Student: What is the target, and where does the antibody meet it?

Tutor: It is an EF-hand domain-containing protein from a Chloroflexota bacterium. The site is mostly helical, with methionine and leucine side chains among charged ones, and includes a short loop. Every structure here is predicted, and the binding outcomes are computed from those models rather than measured.

Student: The target sequence is MSKTFDELMKVLDEKGKIEDEVAKKIIEEHGALSDEEKKQLASAIKMKKALTESKDDADKKDDGEVGMDDYLAALSVMDSDDASEEDKKKAKEAIEKFESQ

The starting antibody Fv is VH: DVQLQESGPSLVKPSQTLSLTCSVTGDSITDNYVSWIRKFPGNRLEYMGYVLYRGKSYYNPSLKSRISITRDTSKNQYYLDLNSVTTEDTATYYCANNLLRYWGQGTLVTVSA VL: DIVLTQSPATLSVTPGNSVSLSCRASQSILLNLHWYQQKSHESPRLLIKYGYRLASGIPSRFRGRGRGTRFRLSINSVETEDFGMYFCQQDYQLPFTFGGGTKLEIK

Predicted starting complex, target first:
């Protein structure tokens, strides 16, 4: 496991979520995740997010920025056998935008 | 920290409904959800289901129409109802929170005529 | 359902020796595998999260490794307080499932 992965998992474990600014700092300091590490991180967050209702989801506004939650959701879409080509295209765009930010 | 405590009868007759309460203290500021897990004689563990703070629930298909998990947010209590029990439902019942990080002490329920 | 197969069912060890416990999943669960200890008359205690991450307050003699379908829990220099049941559990998909357990007992 890379240092980046270990640090992100530590934050998830301690805080229950990974804030965008924290993720950006970790990635900037220790480098990008591998494709396998992205899958592993997405899987760890998916179940926690599914079991934790967010009061803010209904009122969330799109500010044009791709955050960590959106990034991980997009990764999950790319791994889905059931996702449409349109959905995979949108997911790929979100992945690329987050990684360039 | 979160503390969970199971309560309810220790003996239930076949065909009756097993009803347990999980009382949660140390109230988390996150959305609380509670899972129910049981441990059979012979150390087999079975995940039964959950209920979220806002009432959405999941039930293990193995328990299907026999199970109901509900909550009362004003009391910070979560309830397990298991209908039409048989001796095969004899187990220690646990409630748990936070992806099974915090567990109650467990309560043994015996189903016997 | 995802089946977790633990082996051995029973492991006898003299305190001070090291052991390794196995958990095998019927399909890949990535890192979504957790280890619990349960002593007699106690609730399960979380030891390892996500295959390798040591839970808070757990001694460093406990080590987890593995990903995908094969996972191991190692205990270096077993202490008398370590005897009891050990379970693996997956949260990759619902329903969550547990392994059948490994009993660690004194030789």
């Amino acid at each position: 496991m890379s240092k980046t992965f270990d640090e992100l998992m530590k934050v998830l474990d301690e805080k229950g979520k990974i804030e965008d600014e924290v993720a950006k700092k970790i990635i900037e300091e220790h480098g990008a995740l591998s494709d396998e590490e992205k899958k592993q991180l997405a899987s760890a967050i998916k179940m926690k997010k599914a079991l934790t209702e967010s009061k803010d989801d209904a009122d969330k506004k799109d500010d044009g920025e791709v955050g960590m939650d959106d990034y991980l959701a997009a990764l999950s879409v790319m791994d889905s056998d059931d996702a449409s080509e349109e959905d995979k295209k949108k997911a790929k765009e979100a992945i690329e935008k987050f990684e360039s930010q | 920290d979160v503390q969970l405590q199971e309560s309810g009868p220790s003996l239930v007759k076949p065909s009756q409904t097993l009803s347990l309460t999980c009382s949660v203290t140390g109230d988390s500021i996150t959305d609380n959800y509670v899972s129910w897990i049981r441990k059979f004689p012979g150390n087999r563990l079975e995940y039964m289901g959950y209920v979220l703070y806002r009432g959405k629930s999941y039930y293990n298909p193995s328990l299907k129409s026999r199970i109901s998990i509900t909550r009362d947010t004003s009391k910070n209590q979560y309830y397990l109802d298991l209908n039409s029990v048989t001796t095969e439902d004899t187990a220690t019942y646990y409630c748990a929170n936070n992806l099974l990080r915090y567990w109650g002490q467990g309560t043994l329920v015996t189903v016997s005529a | 359902d995802i089946v977790l197969t633990q082996s051995p069912a029973t492991l006898s060890v003299t305190p001070g020796n090291s052991v390794s416990l196995s958990c095998r999943a019927s399909q890949s669960i990535l890192l979504n595998l957790h280890w619990y200890q349960q002593k007699s008359h106690e609730s399960p205690r979380l030891l390892i999260k996500y295959g390798y991450r040591l839970a808070s307050g757990i001694p460093s003699r406990f080590r987890g490794r593995g990903r995908g379908t094969r996972f191991r829990l190692s205990i270096n220099s077993v202490e008398t307080e370590d005897f009891g049941m050990y379970f693996c559990q997956q949260d990759y998909q619902l329903p969550f499932t547990f392994g059948g357990g490994t009993k660690l007992e004194i030789k």

H: and L: mark its heavy and light chains, target residues have no prefix, and numbering is sequential along each chain. What does the substitution L:R53M in CDR-L2 do?

Tutor: The predicted effect is positive. Arginine hydrogen-bonds to the Asp6 backbone and lies against Met9 and Lys10, while methionine rests on Met9 and Asp13. A nonpolar neighbour for Met9 may be worth more than that bond. This becomes the baseline.

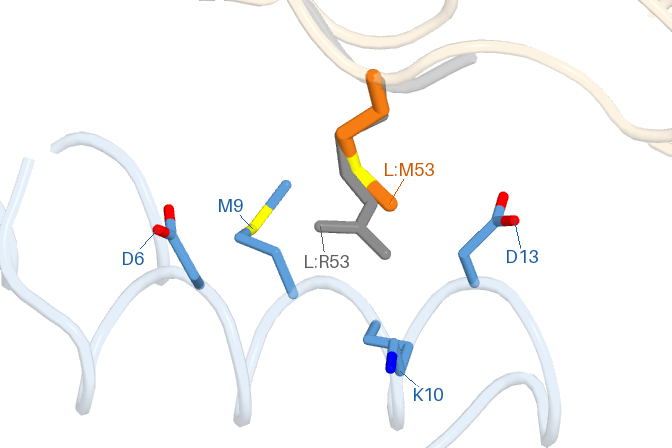
L:R53M beside Asp6, Met9, Lys10 and Asp13, with the old side chain gray, the new one orange and target residues blue. Only one of the repeated predictions is pictured each time, with dashes for its possible hydrogen bonds; the text goes by what most predictions agree on, which may be fewer bonds.

Student: What about H:R54Y in CDR-H2?

Tutor: The predicted effect is neutral, so the baseline stays. Arginine only skims Glu53, Ser54 and Lys55, whereas tyrosine settles against the latter two. Elsewhere, H:Asp31 gains Thr52 and L:Asp91 loses Met47, so the changes may cancel.

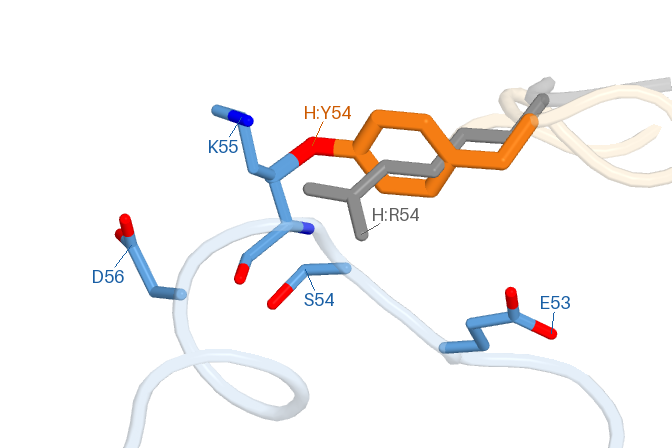
H:R54Y near target Glu53, Ser54 and Lys55.

Student: And L:K49Y, in the framework?

Tutor: It underperforms in silico. Tyrosine still touches Asp13 but cannot form lysine's salt bridge with it. That charge pair seems to matter, since a new bridge from L:Arg67 to Glu36 does not make up the difference. Lysine stays.

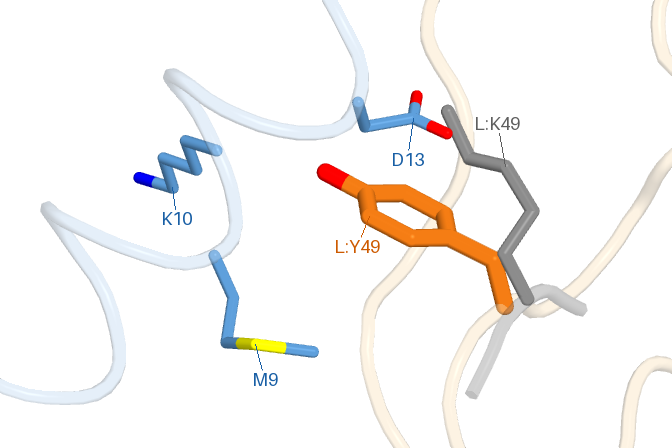
L:K49Y near target Met9, Lys10 and Asp13.

Student: How does L:F96Y in CDR-L3 fare?

Tutor: It is a large predicted loss. Phenylalanine sits against Met47 and Leu51, but the tyrosine variant cannot be placed reliably on the target. Its hydroxyl, fixed on a rigid ring, may be hard to accommodate in that nonpolar patch.

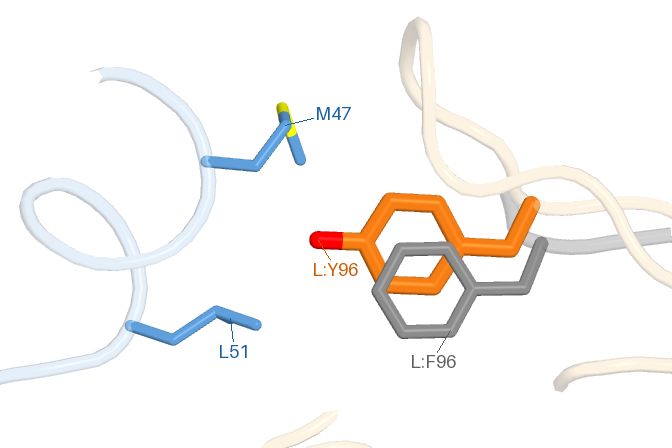
L:F96Y beside target Met47 and Leu51.

Student: What if one step combines H:I29S, H:T30I and H:Y53R?

Tutor: Together they are expected to reduce affinity. None of the original residues has a steady target contact. H:Ser29 still has none, H:Ile30 grazes Lys15 and Thr52, and H:Arg53 just reaches Glu53, while L:Asp91 loses Met47. No single substitution can be blamed, and none is kept.

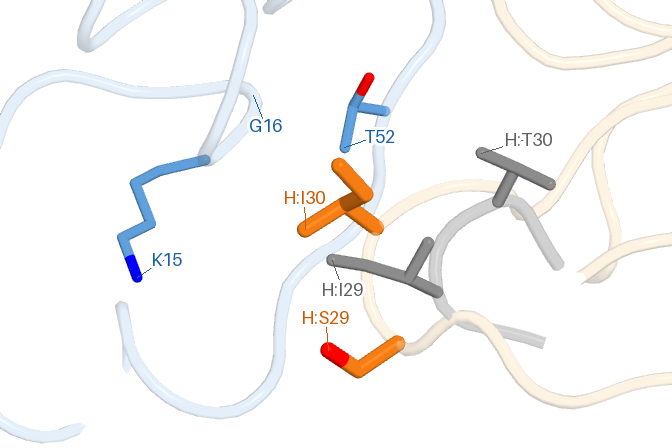
H:T30I and H:I29S near target Lys15, Gly16 and Thr52, with the old binder laid onto the new pose.

Student: What happens with L:F96R?

Tutor: It outperforms the baseline in silico and is carried forward. Arginine keeps phenylalanine's contact with Leu51 but not Met47. Meanwhile H:Tyr53 gains Glu53 and H:Tyr33 loses Leu51. Unlike tyrosine, a flexible arginine might lay its carbons on Leu51 and turn its polar tip away, though the contacts alone do not explain the gain.

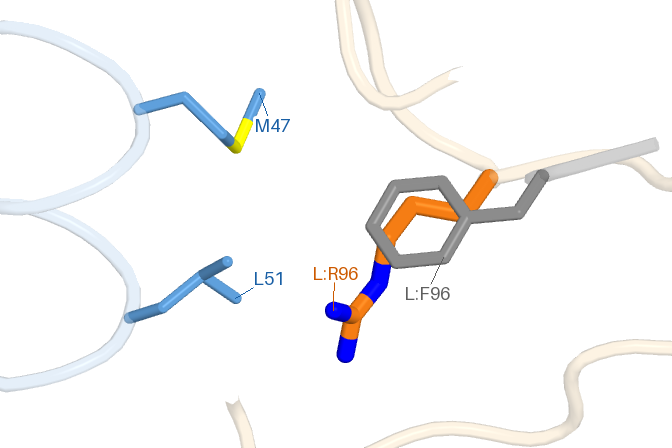
L:F96R beside target Met47 and Leu51.

Student: And H:Y53R with L:L30F and L:Y52M?

Tutor: That set is predicted to weaken binding greatly. In the baseline, H:Tyr53 lies along Glu53, Ser54 and Lys55, L:Leu30 meets Lys39 and Gln40, and L:Tyr52 hydrogen-bonds to Asp6. Methionine lacks the hydroxyl for that bond, but with three patches altered and no trustworthy model of the complex, the cause stays open.

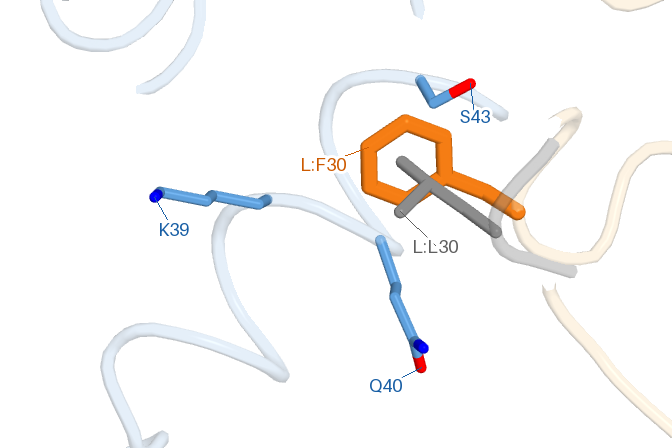
L:L30F near target Lys39, Gln40 and Ser43.

Student: What does H:L52K do in CDR-H2?

Tutor: The predicted effect is negative. Leucine brushes Ala50, Leu51 and Glu53. Lysine hydrogen-bonds to the Ala50 backbone, but neighbouring H:Tyr53 loses Glu53. One new bond may not repay that loss and the cost of drawing a charge out of water.

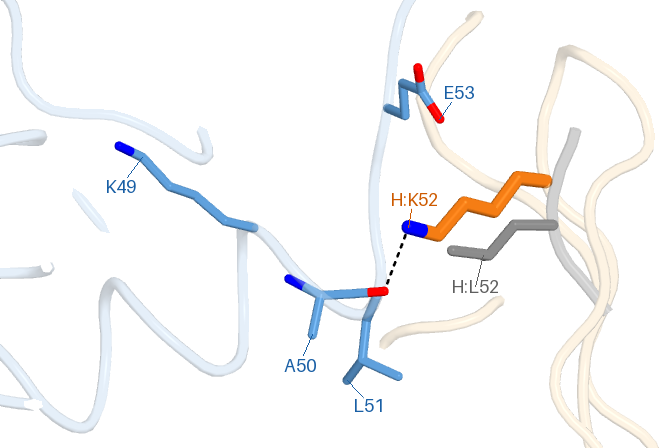
H:L52K near target Ala50, Leu51 and Glu53.

Student: Suppose H:L52K comes with H:I29S and L:D91A?

Tutor: This step is a predicted gain, and all three enter the baseline. Where leucine makes only glancing contact, H:Lys52 now bonds to the backbones of both Ala50 and Glu53, and H:Asp31 gains Thr52. H:Ser29 has no steady target contact, and L:Ala91 touches Met47 more lightly than aspartate does. Removing a charge beside methionine may help. Since the lysine underperforms alone, its companions appear to matter, but their shares cannot be separated.

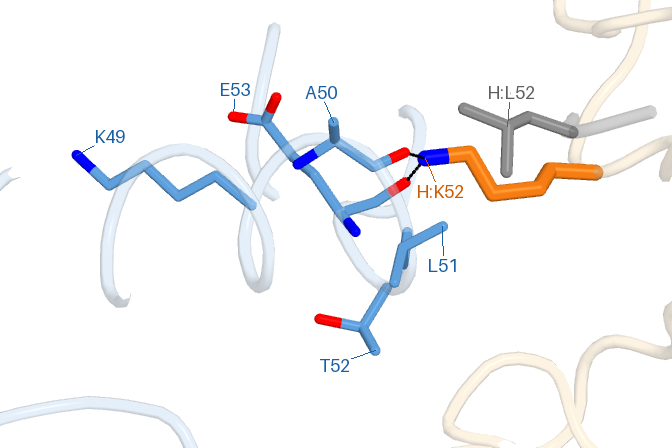
H:L52K near target Ala50, Thr52 and Glu53.

Student: How about L:I29N, L:Y50D and L:M53K?

Tutor: They are expected to reduce affinity sharply, and the variant's placement is uncertain. In the baseline, L:Ile29 hardly reaches Gln40, L:Tyr50 covers Met9 and Ala44, and L:Met53 meets Met9, Lys10 and Asp13. Putting charges on both of these Met9 partners plausibly spoils a nonpolar patch, although no substitution is isolated.

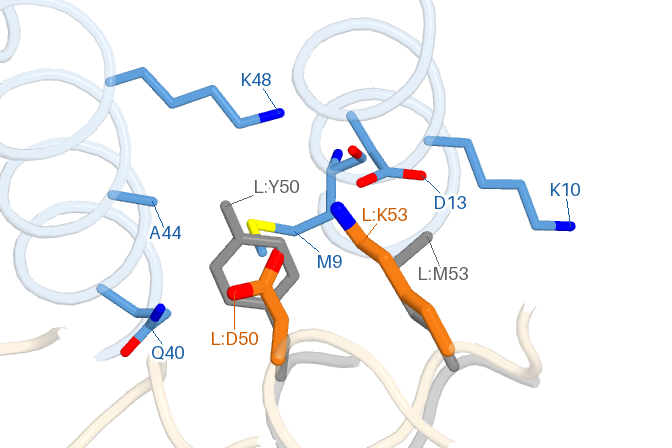
L:M53K and L:Y50D near target Met9, Asp13 and Ala44, with the variant laid onto the earlier design's pose.

Student: What follows from H:T30Q, H:K52S and L:L30F?

Tutor: The combination underperforms in silico. H:Gln30 keeps threonine's Lys15 contact and adds Gly16 and a bond to the Glu14 backbone, while L:Phe30 adds Ser43 to leucine's contacts. However, H:Ser52 makes one bond to Glu53 in place of lysine's backbone bonds, and H:Tyr53 leaves Glu53, Ser54 and Lys55. That loosened hold may outweigh the additions, including new contacts from H:Tyr33 and H:Arg54.

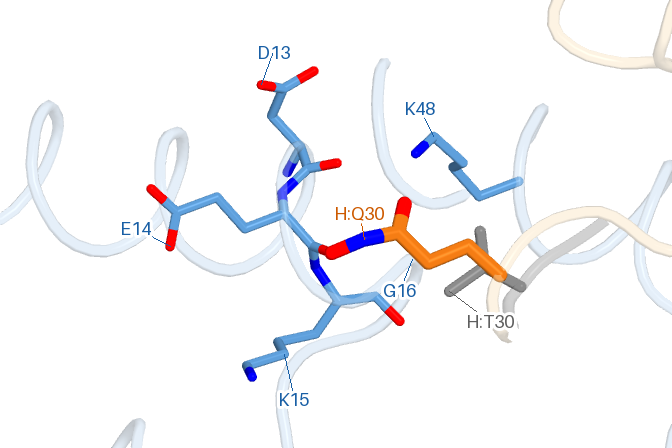
H:T30Q near target Glu14, Lys15 and Gly16.

Student: And L:L94Y in CDR-L3?

Tutor: It is predicted to weaken binding. Leucine touches Met47, and tyrosine reaches Leu51 as well. Yet H:Lys52 loses its backbone bonds and H:Tyr53 loses Glu53, which H:Tyr33 picks up. The larger ring may shift how the heavy chain meets the loop.

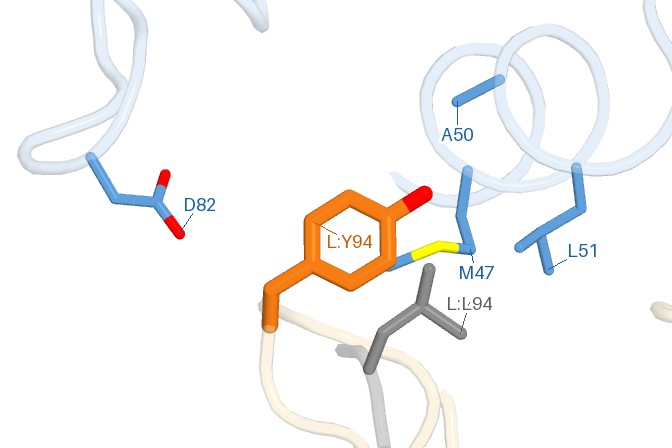
L:L94Y near target Met47, Ala50 and Leu51.

Student: What is the effect of L:N32T in CDR-L1?

Tutor: The predicted effect is strongly negative. Asparagine hydrogen-bonds to Gln40 and Ser43, and with threonine no dependable pose emerges. A shorter, branched side chain probably cannot bridge both partners as the amide does.

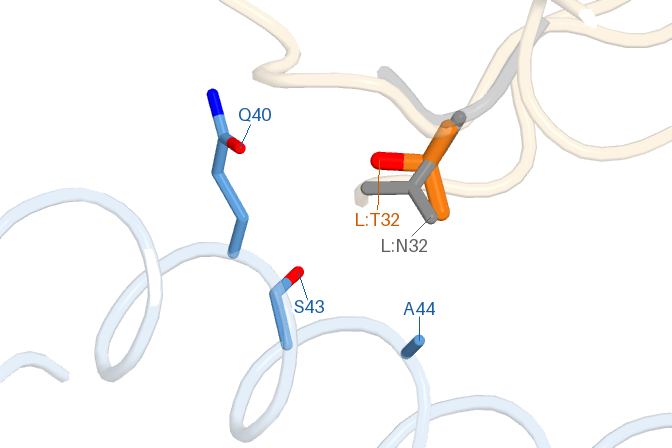
L:N32T near target Gln40, Ser43 and Ala44.

Student: What about L:M53R, L:A91D and L:Y92L together?

Tutor: They underperform by a wide margin in silico. L:Arg53 keeps only Met9 of methionine's partners, L:Asp91 presses closer to Met47 than alanine, and L:Leu92, like tyrosine, skims Ser43 and Met47. H:Lys52 and H:Tyr53 lose Glu53, and H:Leu99 loses Leu51. Two substitutions undo parts of earlier gains, which fits the result, but the third may contribute.

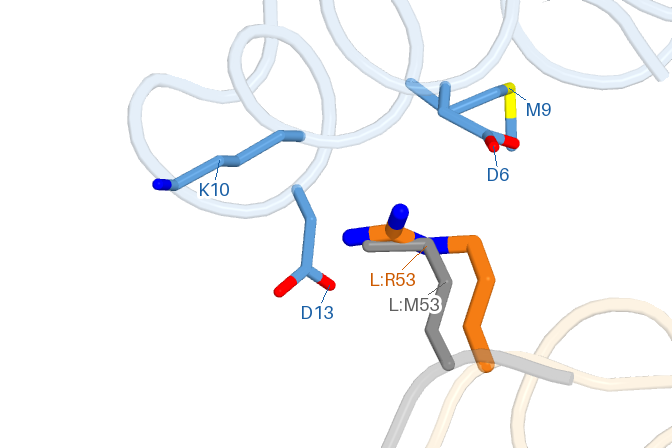
L:M53R near target Met9, Lys10 and Asp13.

Student: And L:Y92R by itself?

Tutor: A large predicted loss follows, with no reliable model of the complex. Tyrosine makes only marginal contact with Ser43 and Met47, so the contacts do not explain this. The ring might support the shape of CDR-L3.

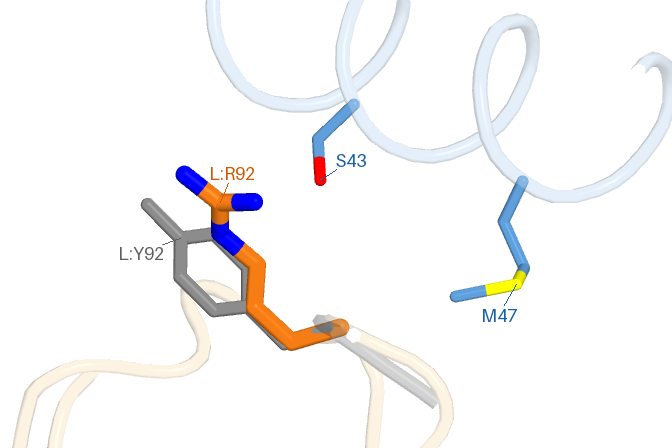
L:Y92R near target Ser43 and Met47, with the variant laid onto the earlier design's pose.

Student: How does L:A91Y compare with the baseline?

Tutor: It is expected to reduce affinity greatly. Alanine just brushes Met47, and the tyrosine variant has no convincing pose. Alanine and aspartate both allow a modelled complex, so there may be too little room for a ring.

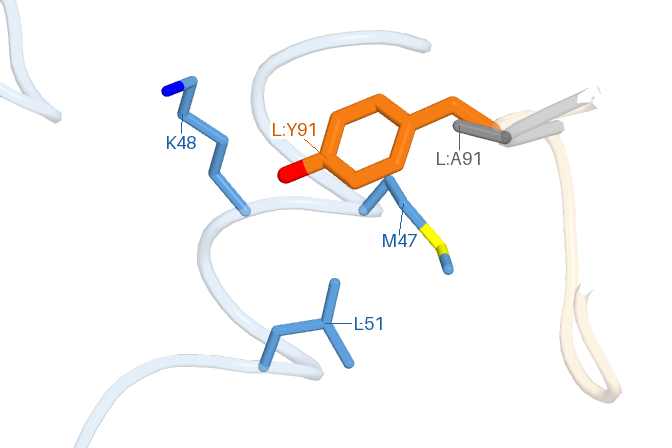
L:A91Y near target Met47, Lys48 and Leu51.

Student: What does H:N98Y do in CDR-H3?

Tutor: It is predicted to weaken binding substantially. Asparagine both touches Leu51 and hydrogen-bonds to its backbone. Tyrosine contacts Leu51 and Thr52 without that bond, while H:Asp31 loses Thr52 and H:Tyr53 loses Ser54 and Lys55. The added bulk seems to cost a polar anchor and displace other contacts.

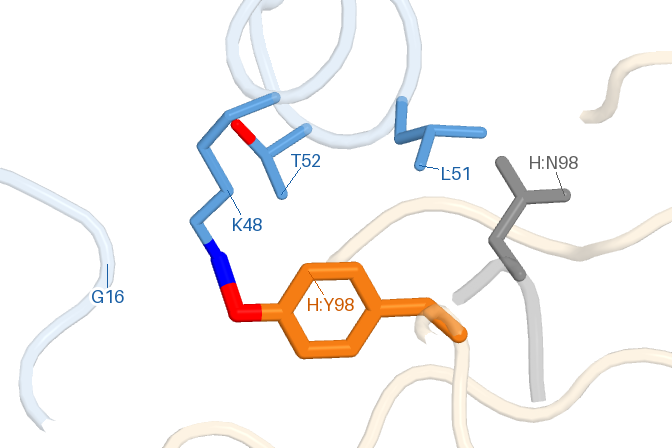
H:N98Y near target Lys48, Leu51 and Thr52.

Student: And H:R101G, in the same loop?

Tutor: Predicted binding is about unchanged, so arginine stays. It forms a salt bridge and a backbone hydrogen bond with Asp13, but also sits near the like charge of Lys48. Glycine removes attraction and repulsion together, which may balance.

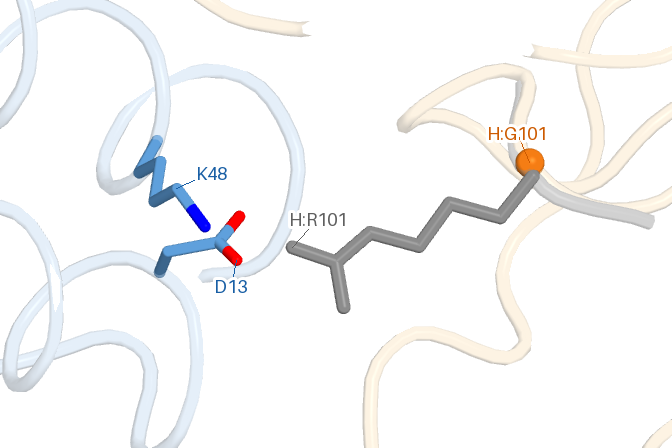
H:R101G near target Asp13 and Lys48.

Student: Which design is best overall?

Tutor: The one carrying H:I29S, H:L52K, L:R53M, L:D91A and L:F96R. It far outperforms the start in silico, and its interface is predicted with confidence.

Its sequence is VH: DVQLQESGPSLVKPSQTLSLTCSVTGDSSTDNYVSWIRKFPGNRLEYMGYVKYRGKSYYNPSLKSRISITRDTSKNQYYLDLNSVTTEDTATYYCANNLLRYWGQGTLVTVSA VL: DIVLTQSPATLSVTPGNSVSLSCRASQSILLNLHWYQQKSHESPRLLIKYGYMLASGIPSRFRGRGRGTRFRLSINSVETEDFGMYFCQQAYQLPRTFGGGTKLEIK

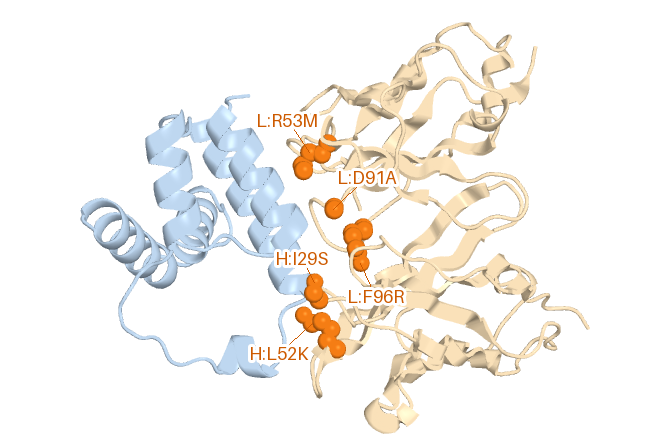
The whole final complex, with the target pale blue, the binder pale orange and side chains that differ from the start as orange spheres.

Student: So what does this target want from a binder?

Tutor: Around Met9, the predictions favor uncharged packing from L:Tyr50 and L:Met53, with positive L:Lys49 pairing with nearby Asp13. They also favor two compact amides, L:Asn32 for Gln40 and Ser43 and H:Asn98 for the Leu51 backbone.

At Met47 and Leu51, the preferred arrangement has small L:Ala91, aliphatic L:Leu94 and flexible L:Arg96, with L:Tyr92 retained. From Ala50 to Lys55, it has H:Tyr53 lying along the target and H:Lys52 reaching its backbone, although that lysine is favored only alongside its companion substitutions.

The predictions argue against tyrosine at L:49, L:91, L:94, L:96 or H:98, against threonine at L:32 and, less certainly, against new charges beside Met9. An added contact tends not to pay when hydrogen bonds or packing elsewhere are lost with it.